Interface substitutions in a minibinder against a DUF5615 protein

The starting design is a 69-residue minibinder that lays its second and third helices against a DUF5615 domain-containing protein from Halobacteriales. All structures and binding effects described here are computed, and none is measured.

Target sequence: MERLSLLVDEHVPRVFTGALRSTGFDVTTAQERYGQESVDSSILDDCAETGTVVLTNDRDFVRMANERDHAGVVMYTDRRFRLDDPTNAAGALVEMNRYYSKDGMANTVEWLDNWR

Starting design: SKFFEEIKELAEEVKGNPELQKLLKNFLANFMDIFEDSDGGDDDEEFEELAESLFESFRRFLAFKKKKQ

Folding the sequences together gives this model.
């Protein structure tokens, strides 16, 4: 099974991005790619061109996803991450990846909290 | 509201299945937590967009879990 390519925002803990990479996900952070002052809509548009799924806690991405084509958005909540083990969060993404192919998340918003 | 009707439909869909009932219960708790701290509760369009997204996500997850059973 091919793993999703993910762009994660800077608020995702490093232990979580480490767990995702160990599971086989191709993970890039927004800070590494765009720095601190990137416009969120430009990020979503750029990810649409590369087939990259955005992993974010910023609810504005739900609104933006309804207004434009995108390669997929996975929402998470800070509260759930603080209470959940990063391995459990990575496992939720693995289950989600089983449901979707790499092309299957286009124009789809998922919520990580639902996939436990 | 229309979300109460969706909750009723989900409850009927999971009736008789304790594992799926637990998933629905957890989803409803998450739903309440996500919207507990909303900005004054007057952003009906934002609320509706987020809630619809969350319900659609849960329906996909539920369908996935039903298939695994």
């Amino acid at each position: 099974m091919e793993r999703l390519s993910l762009l994660v925002d800077e608020h995702v803990p490093r232990v979580f991005t480490g767990a995702l990479r160990s599971t086989g996900f191709d993970v890039t952070t927004a800070q590494e790619r765009y720095g601190q002052e990137s416009v969120d809509s430009s990020i979503l548009d750029d990810c649409a061109e590369t087939g990259t799924v955005v992993l974010t806690n910023d609810r504005d991405f739900v609104r933006m996803a309804n207004e434009r084509d995108h390669a997929g958005v996975v929402m998470y909540t800070d509260r759930r991450f603080r209470l959940d083990d990063p391995t459990n969060a990575a496992g939720a993404l693995v289950e989600m990846n089983r449901y979707y192919s790499k092309d299957g998340m286009a124009n789809t918003v998922e919520w990580l909290d639902n996939w436990r | 509201s229309k979300f109460f009707e969706e909750i009723k439909e989900l409850a009927e869909e999971v009736k008789g299945n304790p594992e799926l009932q637990k998933l629905l219960k957890n989803f409803l708790a998450n739903f309440m937590d996500i919207f507990e701290d909303s900005d004054g509760g007057d952003d009906d369009e934002e609320f509706e967009e987020l809630a619809e997204s969350l319900f659609e996500s849960f329906r996909r997850f539920l369908a996935f879990k039903k298939k695994k059973q």

Helix 3 supplies most of the interface. At its middle, binder Ser57 hydrogen-bonds to target Glu110, Asn114 and the Trp111 backbone, while binder Arg60 forms a salt bridge with target Glu110. Binder Leu50 and Leu54 rest on target Trp111, and binder Phe61 and Phe64 on target Trp115. Each mutant is made from, and compared with, the best design so far, called the parent.

The first mutant changes phenylalanine 27 to arginine and arginine 60 to phenylalanine; predicted affinity falls sharply. No reliable bound arrangement emerges, so the cause must be inferred. A phenyl ring at position 60 can reproduce neither the salt bridge nor arginine's hydrogen bonds to target Tyr100 and the Val109 backbone.

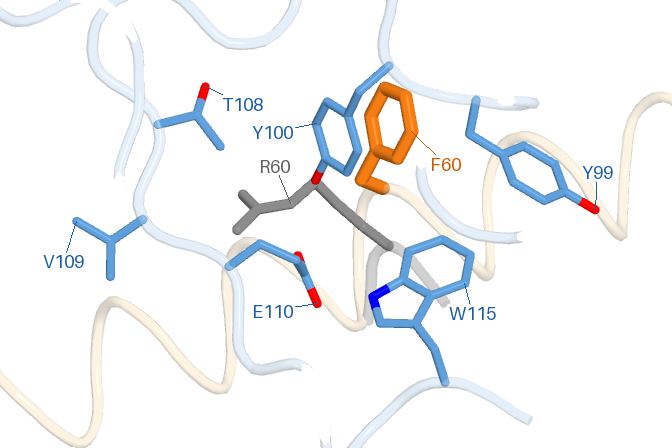
Arginine 60 (old side chain, gray) to phenylalanine (new, orange), with target Tyr100, Val109 and Glu110 in blue. These views use one predicted model apiece and draw its polar contacts as dashes; some don't hold up in repeat predictions, and the text doesn't count them.

For glutamate 49 to tyrosine with serine 57 to phenylalanine, the computed outcome is a large loss. The binder cannot be placed with confidence. Plausibly, a ring does not fit where the small serine bonded to the target backbone, although binder Glu49's hydrogen bond to target Asn66 is also at stake.

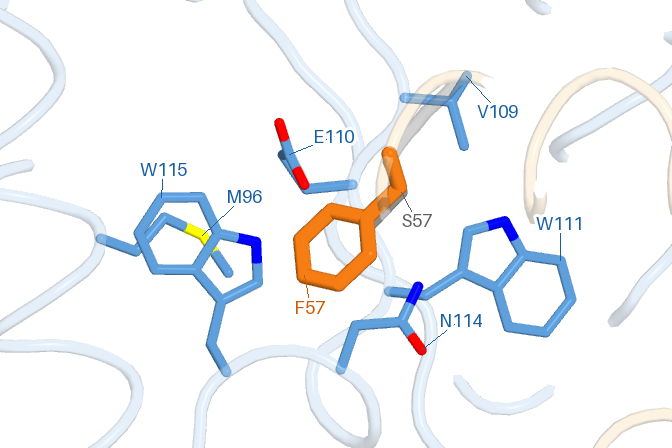
Serine 57 to phenylalanine, overlaid on the parent's pose, with target Glu110, Trp111 and Asn114.

If the binder acquires serine 53 to phenylalanine and phenylalanine 64 to isoleucine, the complex is expected to be about as stable as before. Binder Phe53 trades a hydrogen bond to target Trp111 for broader contact with target Val62, Met75, Val109 and Trp111. Binder Ile64 still meets target Tyr99 and Trp115.

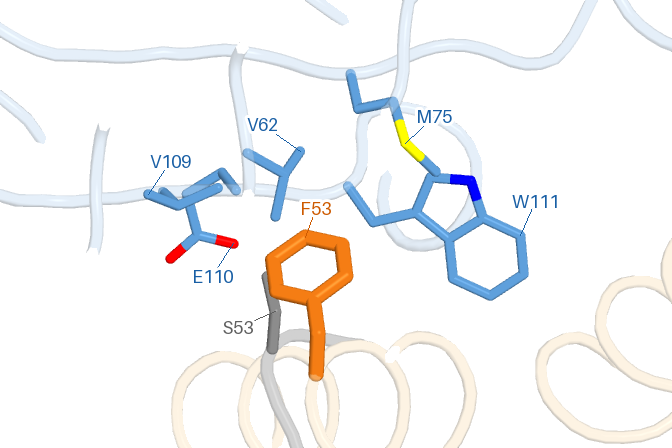
Serine 53 to phenylalanine, with target Val62, Met75 and Trp111.

Modelling glutamate 49 to aspartate, serine 53 to methionine, phenylalanine 64 to leucine and lysine 65 to tyrosine suggests poorer binding. The shorter binder Asp49 no longer reaches target Arg63 or Asn66, and position 65 forfeits its salt bridge to target Glu95. These losses probably outweigh the new packing by binder Met53.

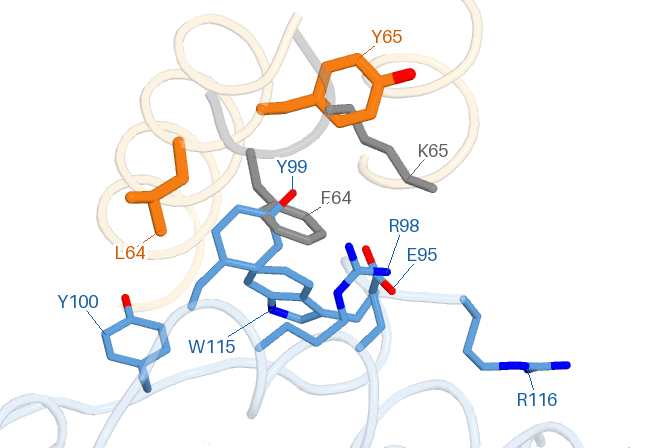
Phenylalanine 64 to leucine and lysine 65 to tyrosine, with target Glu95, Tyr99 and Trp115.

Together, leucine 50 to isoleucine, serine 53 to arginine, arginine 60 to phenylalanine and lysine 65 to glycine appear highly detrimental to predicted binding. There is no dependable structure to inspect, but target Glu110 and Glu95 each lose a positive partner, and glycine tends to loosen helices.

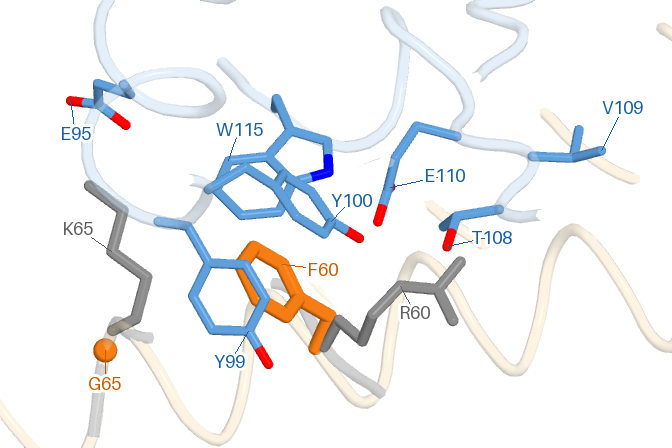
Arginine 60 to phenylalanine and lysine 65 to glycine, overlaid on the parent's pose, with target Glu95 and Glu110.

The mutant carrying leucine 50 to alanine and lysine 65 to phenylalanine is predicted to engage the target less strongly than the parent. Binder Ala50 still touches target Trp111 but falls short of target Arg59 and Val62. The uncharged binder Phe65 makes no lasting contact to replace its salt bridge.

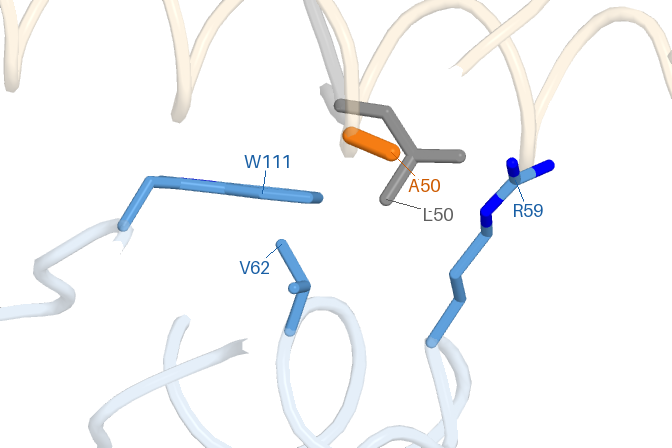
Leucine 50 to alanine, with target Arg59, Val62 and Trp111.

The next mutant combines phenylalanine 27 to histidine, leucine 54 to serine, phenylalanine 61 to tryptophan and phenylalanine 64 to tyrosine; computed affinity decreases. Binder His27 and Trp61 gain hydrogen bonds to target Asn114, and binder Tyr64 to target Glu95. These may not compensate for binder Ser54, which offers target Trp111 less nonpolar surface and loses the backbone bond to target Asn114.

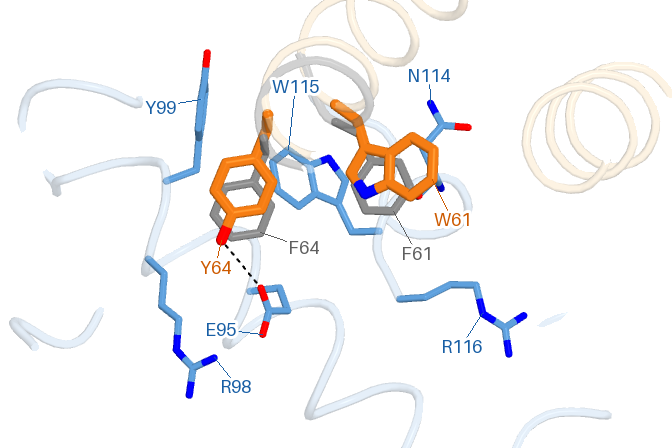
Phenylalanine 64 to tyrosine and phenylalanine 61 to tryptophan, with target Glu95, Asn114 and Trp115.

For glutamate 49 to asparagine, serine 57 to asparagine, arginine 60 to proline and lysine 68 to arginine, the predicted outcome is a heavy loss. The binding mode becomes uncertain. Proline probably distorts helix 3, and both binder side chains that held target Glu110 are replaced at once.

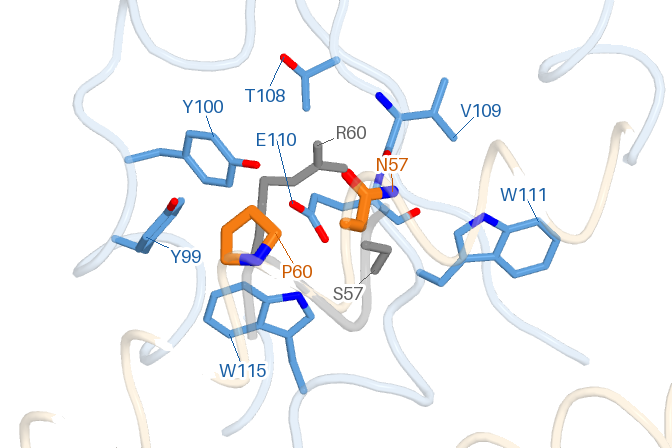
Serine 57 to asparagine and arginine 60 to proline, overlaid on the parent's pose, with target Glu110 and Trp111.

With glutamate 49 to isoleucine and phenylalanine 61 to tyrosine, the modelled complex is about as stable as the parent's. Binder Ile49 leaves target Arg63 and Asn66 for the nonpolar target Val62, apparently an even exchange. Binder Tyr61 preserves the ring's contacts with target Asn114 and Trp115.

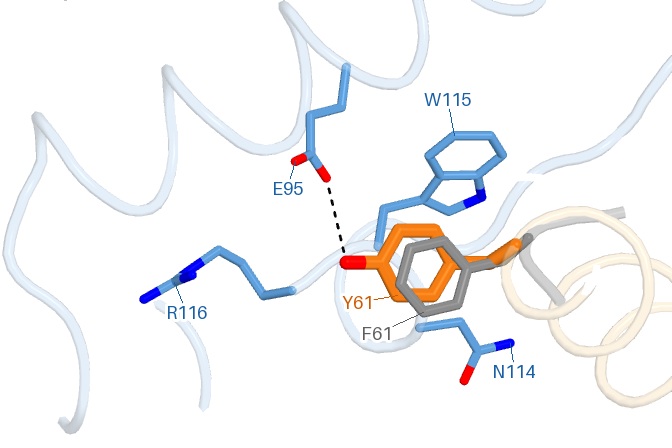
Phenylalanine 61 to tyrosine, with target Asn114 and Trp115.

Modelling asparagine 26 to tryptophan, phenylalanine 27 to glutamine, serine 53 to valine and serine 57 to leucine suggests much poorer binding. No trustworthy complex results. Both serine hydroxyls that bonded to target Trp111 are gone, and crowding at binder position 57 is again a possible cause.

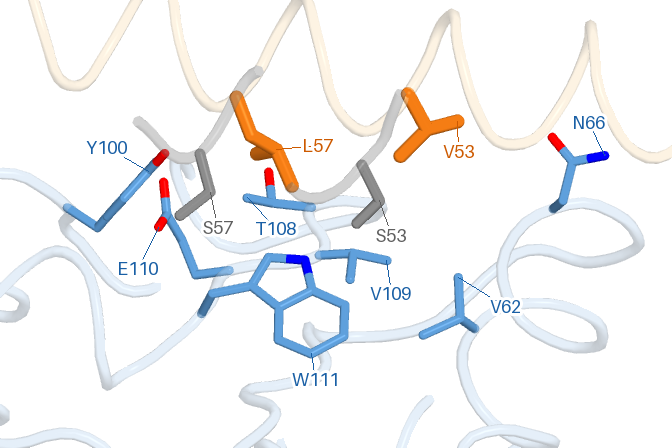
Serine 57 to leucine and serine 53 to valine, with target Val62, Glu110 and Trp111.

Asparagine 26 to tyrosine with phenylalanine 27 to asparagine appears inconsequential for predicted binding. On helix 2, binder Tyr26 gains a hydrogen bond to target Asp78, and binder Asn27 bonds to the backbone of target Asn114, a residue the old ring only leaned against. Such bonds may barely repay the cost of displacing water.

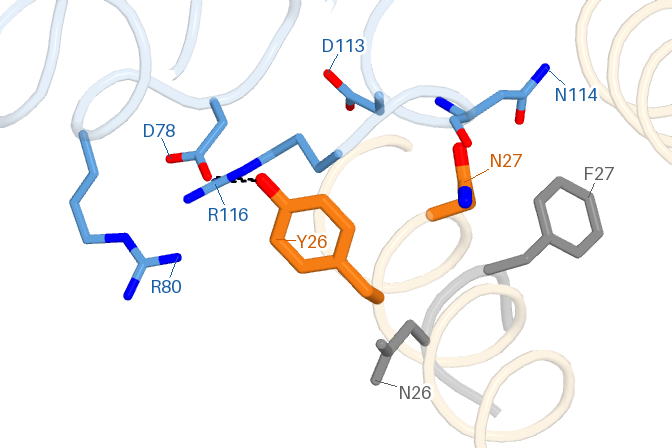
Asparagine 26 to tyrosine and phenylalanine 27 to asparagine, with target Asp78, Asn114 and Arg116.

The mutant carrying leucine 23 to arginine and leucine 50 to isoleucine is predicted to engage the target more strongly, and becomes the parent. Binder Leu23, on helix 2, had no lasting contact, whereas arginine hydrogen-bonds to the backbone of target Asn114 and Arg116. Binder Ile50 keeps leucine's partners. The arginine's reach is a plausible explanation, though neither substitution is tested alone.

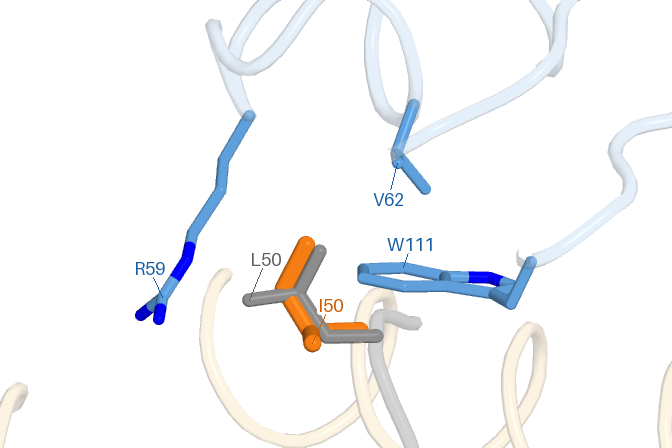
Leucine 50 to isoleucine, with target Arg59, Val62 and Trp111.

The next mutant changes glycine 41 to glutamate and phenylalanine 61 to methionine; predicted affinity roughly matches the new parent's. Binder Glu41, in a loop, stays clear of the target. Binder Met61 gives up target Asn114 but retains target Trp115, suggesting that a flexible nonpolar chain can serve here.

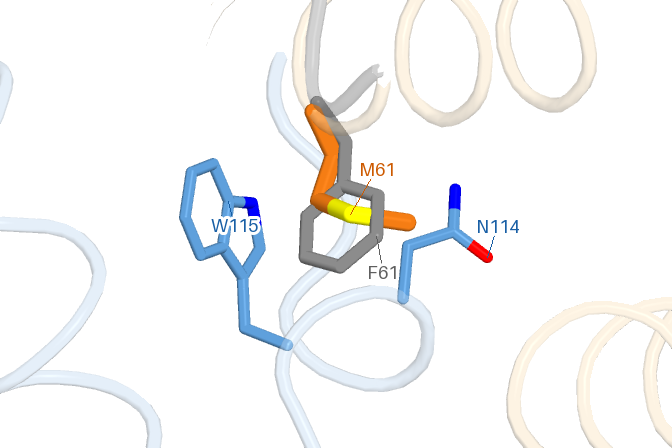
Phenylalanine 61 to methionine, with target Asn114 and Trp115.

For phenylalanine 58 to glutamate with phenylalanine 64 to tryptophan, the computed outcome is a loss. Binder Trp64 gains a hydrogen bond to target Glu95 but leaves target Tyr100, and binder Ser57 loses its bond to the target Trp111 backbone. Position 58 only grazes the target in either form, so any harm there may lie in the binder's own packing.

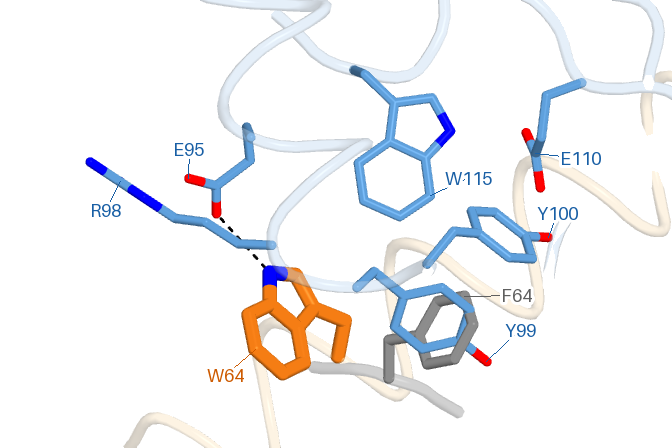
Phenylalanine 64 to tryptophan, with target Glu95, Tyr99 and Trp115.

If the binder acquires aspartate 37 to isoleucine and phenylalanine 61 to tyrosine, the complex is expected to remain about as stable. Binder position 37 loses its salt bridge to target Arg79, apparently at little cost, and binder Tyr61 again preserves phenylalanine's contacts.

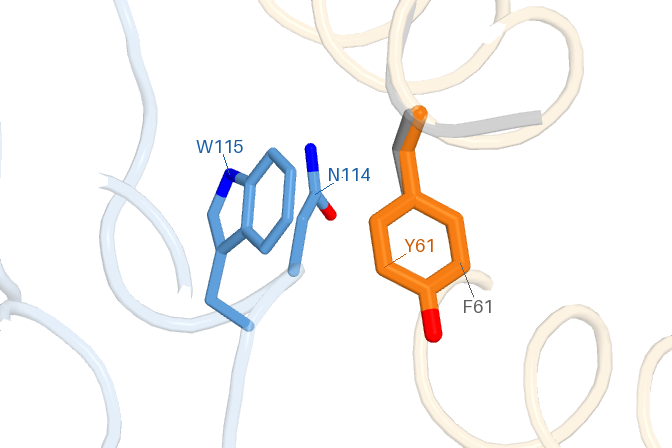
Phenylalanine 61 to tyrosine, beside target Asn114 and Trp115.

Modelling alanine 29 to glutamate, asparagine 30 to threonine, aspartate 42 to tyrosine and leucine 54 to phenylalanine suggests better binding, and all four pass into the parent. Binder Phe54 keeps target Trp111 and extends to target Asn114, regaining a backbone hydrogen bond. Binder Thr30 swaps a bond to target Arg80 for contact with target Asp113, while binder Glu29 and Tyr42 make little or no contact. Fuller packing at position 54 may contribute, but is not isolated.

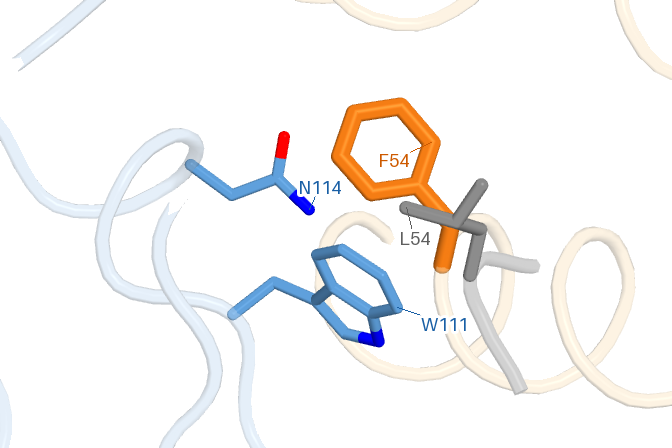
Leucine 54 to phenylalanine, with target Trp111 and Asn114.

Aspartate 39 to alanine with phenylalanine 61 to methionine appears beneficial to predicted binding, and both are carried forward. Binder Ala39 makes no lasting contact, binder Met61 again retains only target Trp115, and binder Arg23 gains a bond to that residue's backbone. The contacts do not clearly explain the gain, since the same methionine appears in an earlier neutral mutant.

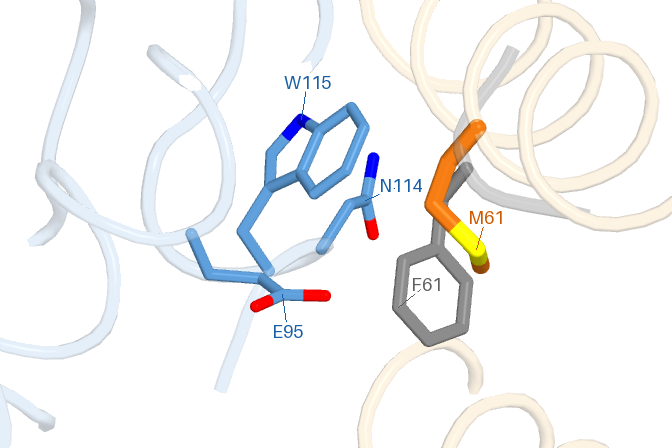
Phenylalanine 61 to methionine, with target Glu95, Asn114 and Trp115.

The mutant carrying glutamate 49 to leucine and phenylalanine 64 to lysine is predicted to engage the target about as strongly as the parent, which is retained. Binder Leu49 replaces a hydrogen bond with added contact at target Val62 and Asn66. Binder Lys64 leaves target Trp115 but bonds to the target Tyr99 backbone, so the exchanges may cancel.

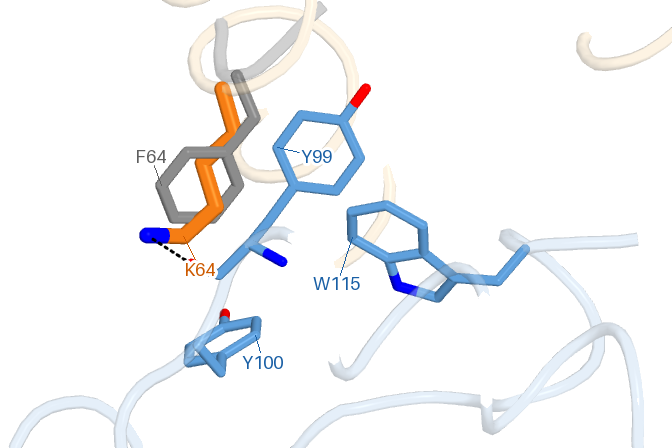
Phenylalanine 64 to lysine, with target Tyr99, Tyr100 and Trp115.

The best design overall thus carries Arg23, Glu29, Thr30, Ala39, Tyr42, Ile50, Phe54 and Met61. It is predicted to bind far better than the starting design, through a confidently modelled interface.

Final design: SKFFEEIKELAEEVKGNPELQKRLKNFLETFMDIFEDSAGGYDDEEFEEIAESFFESFRRMLAFKKKKQ

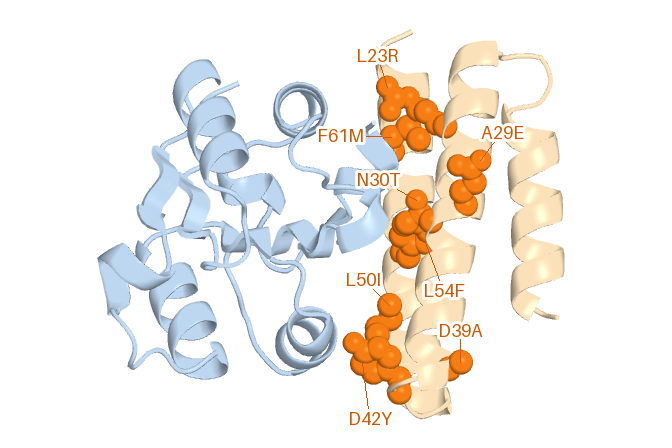
The final complex, with the target pale blue, the binder pale orange and side chains that differ from the start as orange spheres.

Against this target, the predictions favor a polar centre on helix 3, with a small serine at position 57 and arginine at 60 bonding to target Glu110 and the neighbouring backbone. Around it they favor substantial nonpolar side chains: isoleucine or leucine at 50 and phenylalanine at 54 against target Trp111, and methionine or phenylalanine at 61 and phenylalanine at 64 against target Trp115. At the edges, binder Lys65 pairs with target Glu95, and binder Arg23 reaches the target's terminal backbone. Binder positions 49, 61 and 64 tolerate some variety.

With the caveat that every substitution comes in combination, the predictions disfavor enlarging binder Ser57, removing the charge at 60 or 65, and shrinking 50 or 54. Extra peripheral hydrogen bonds do not reliably improve predicted binding.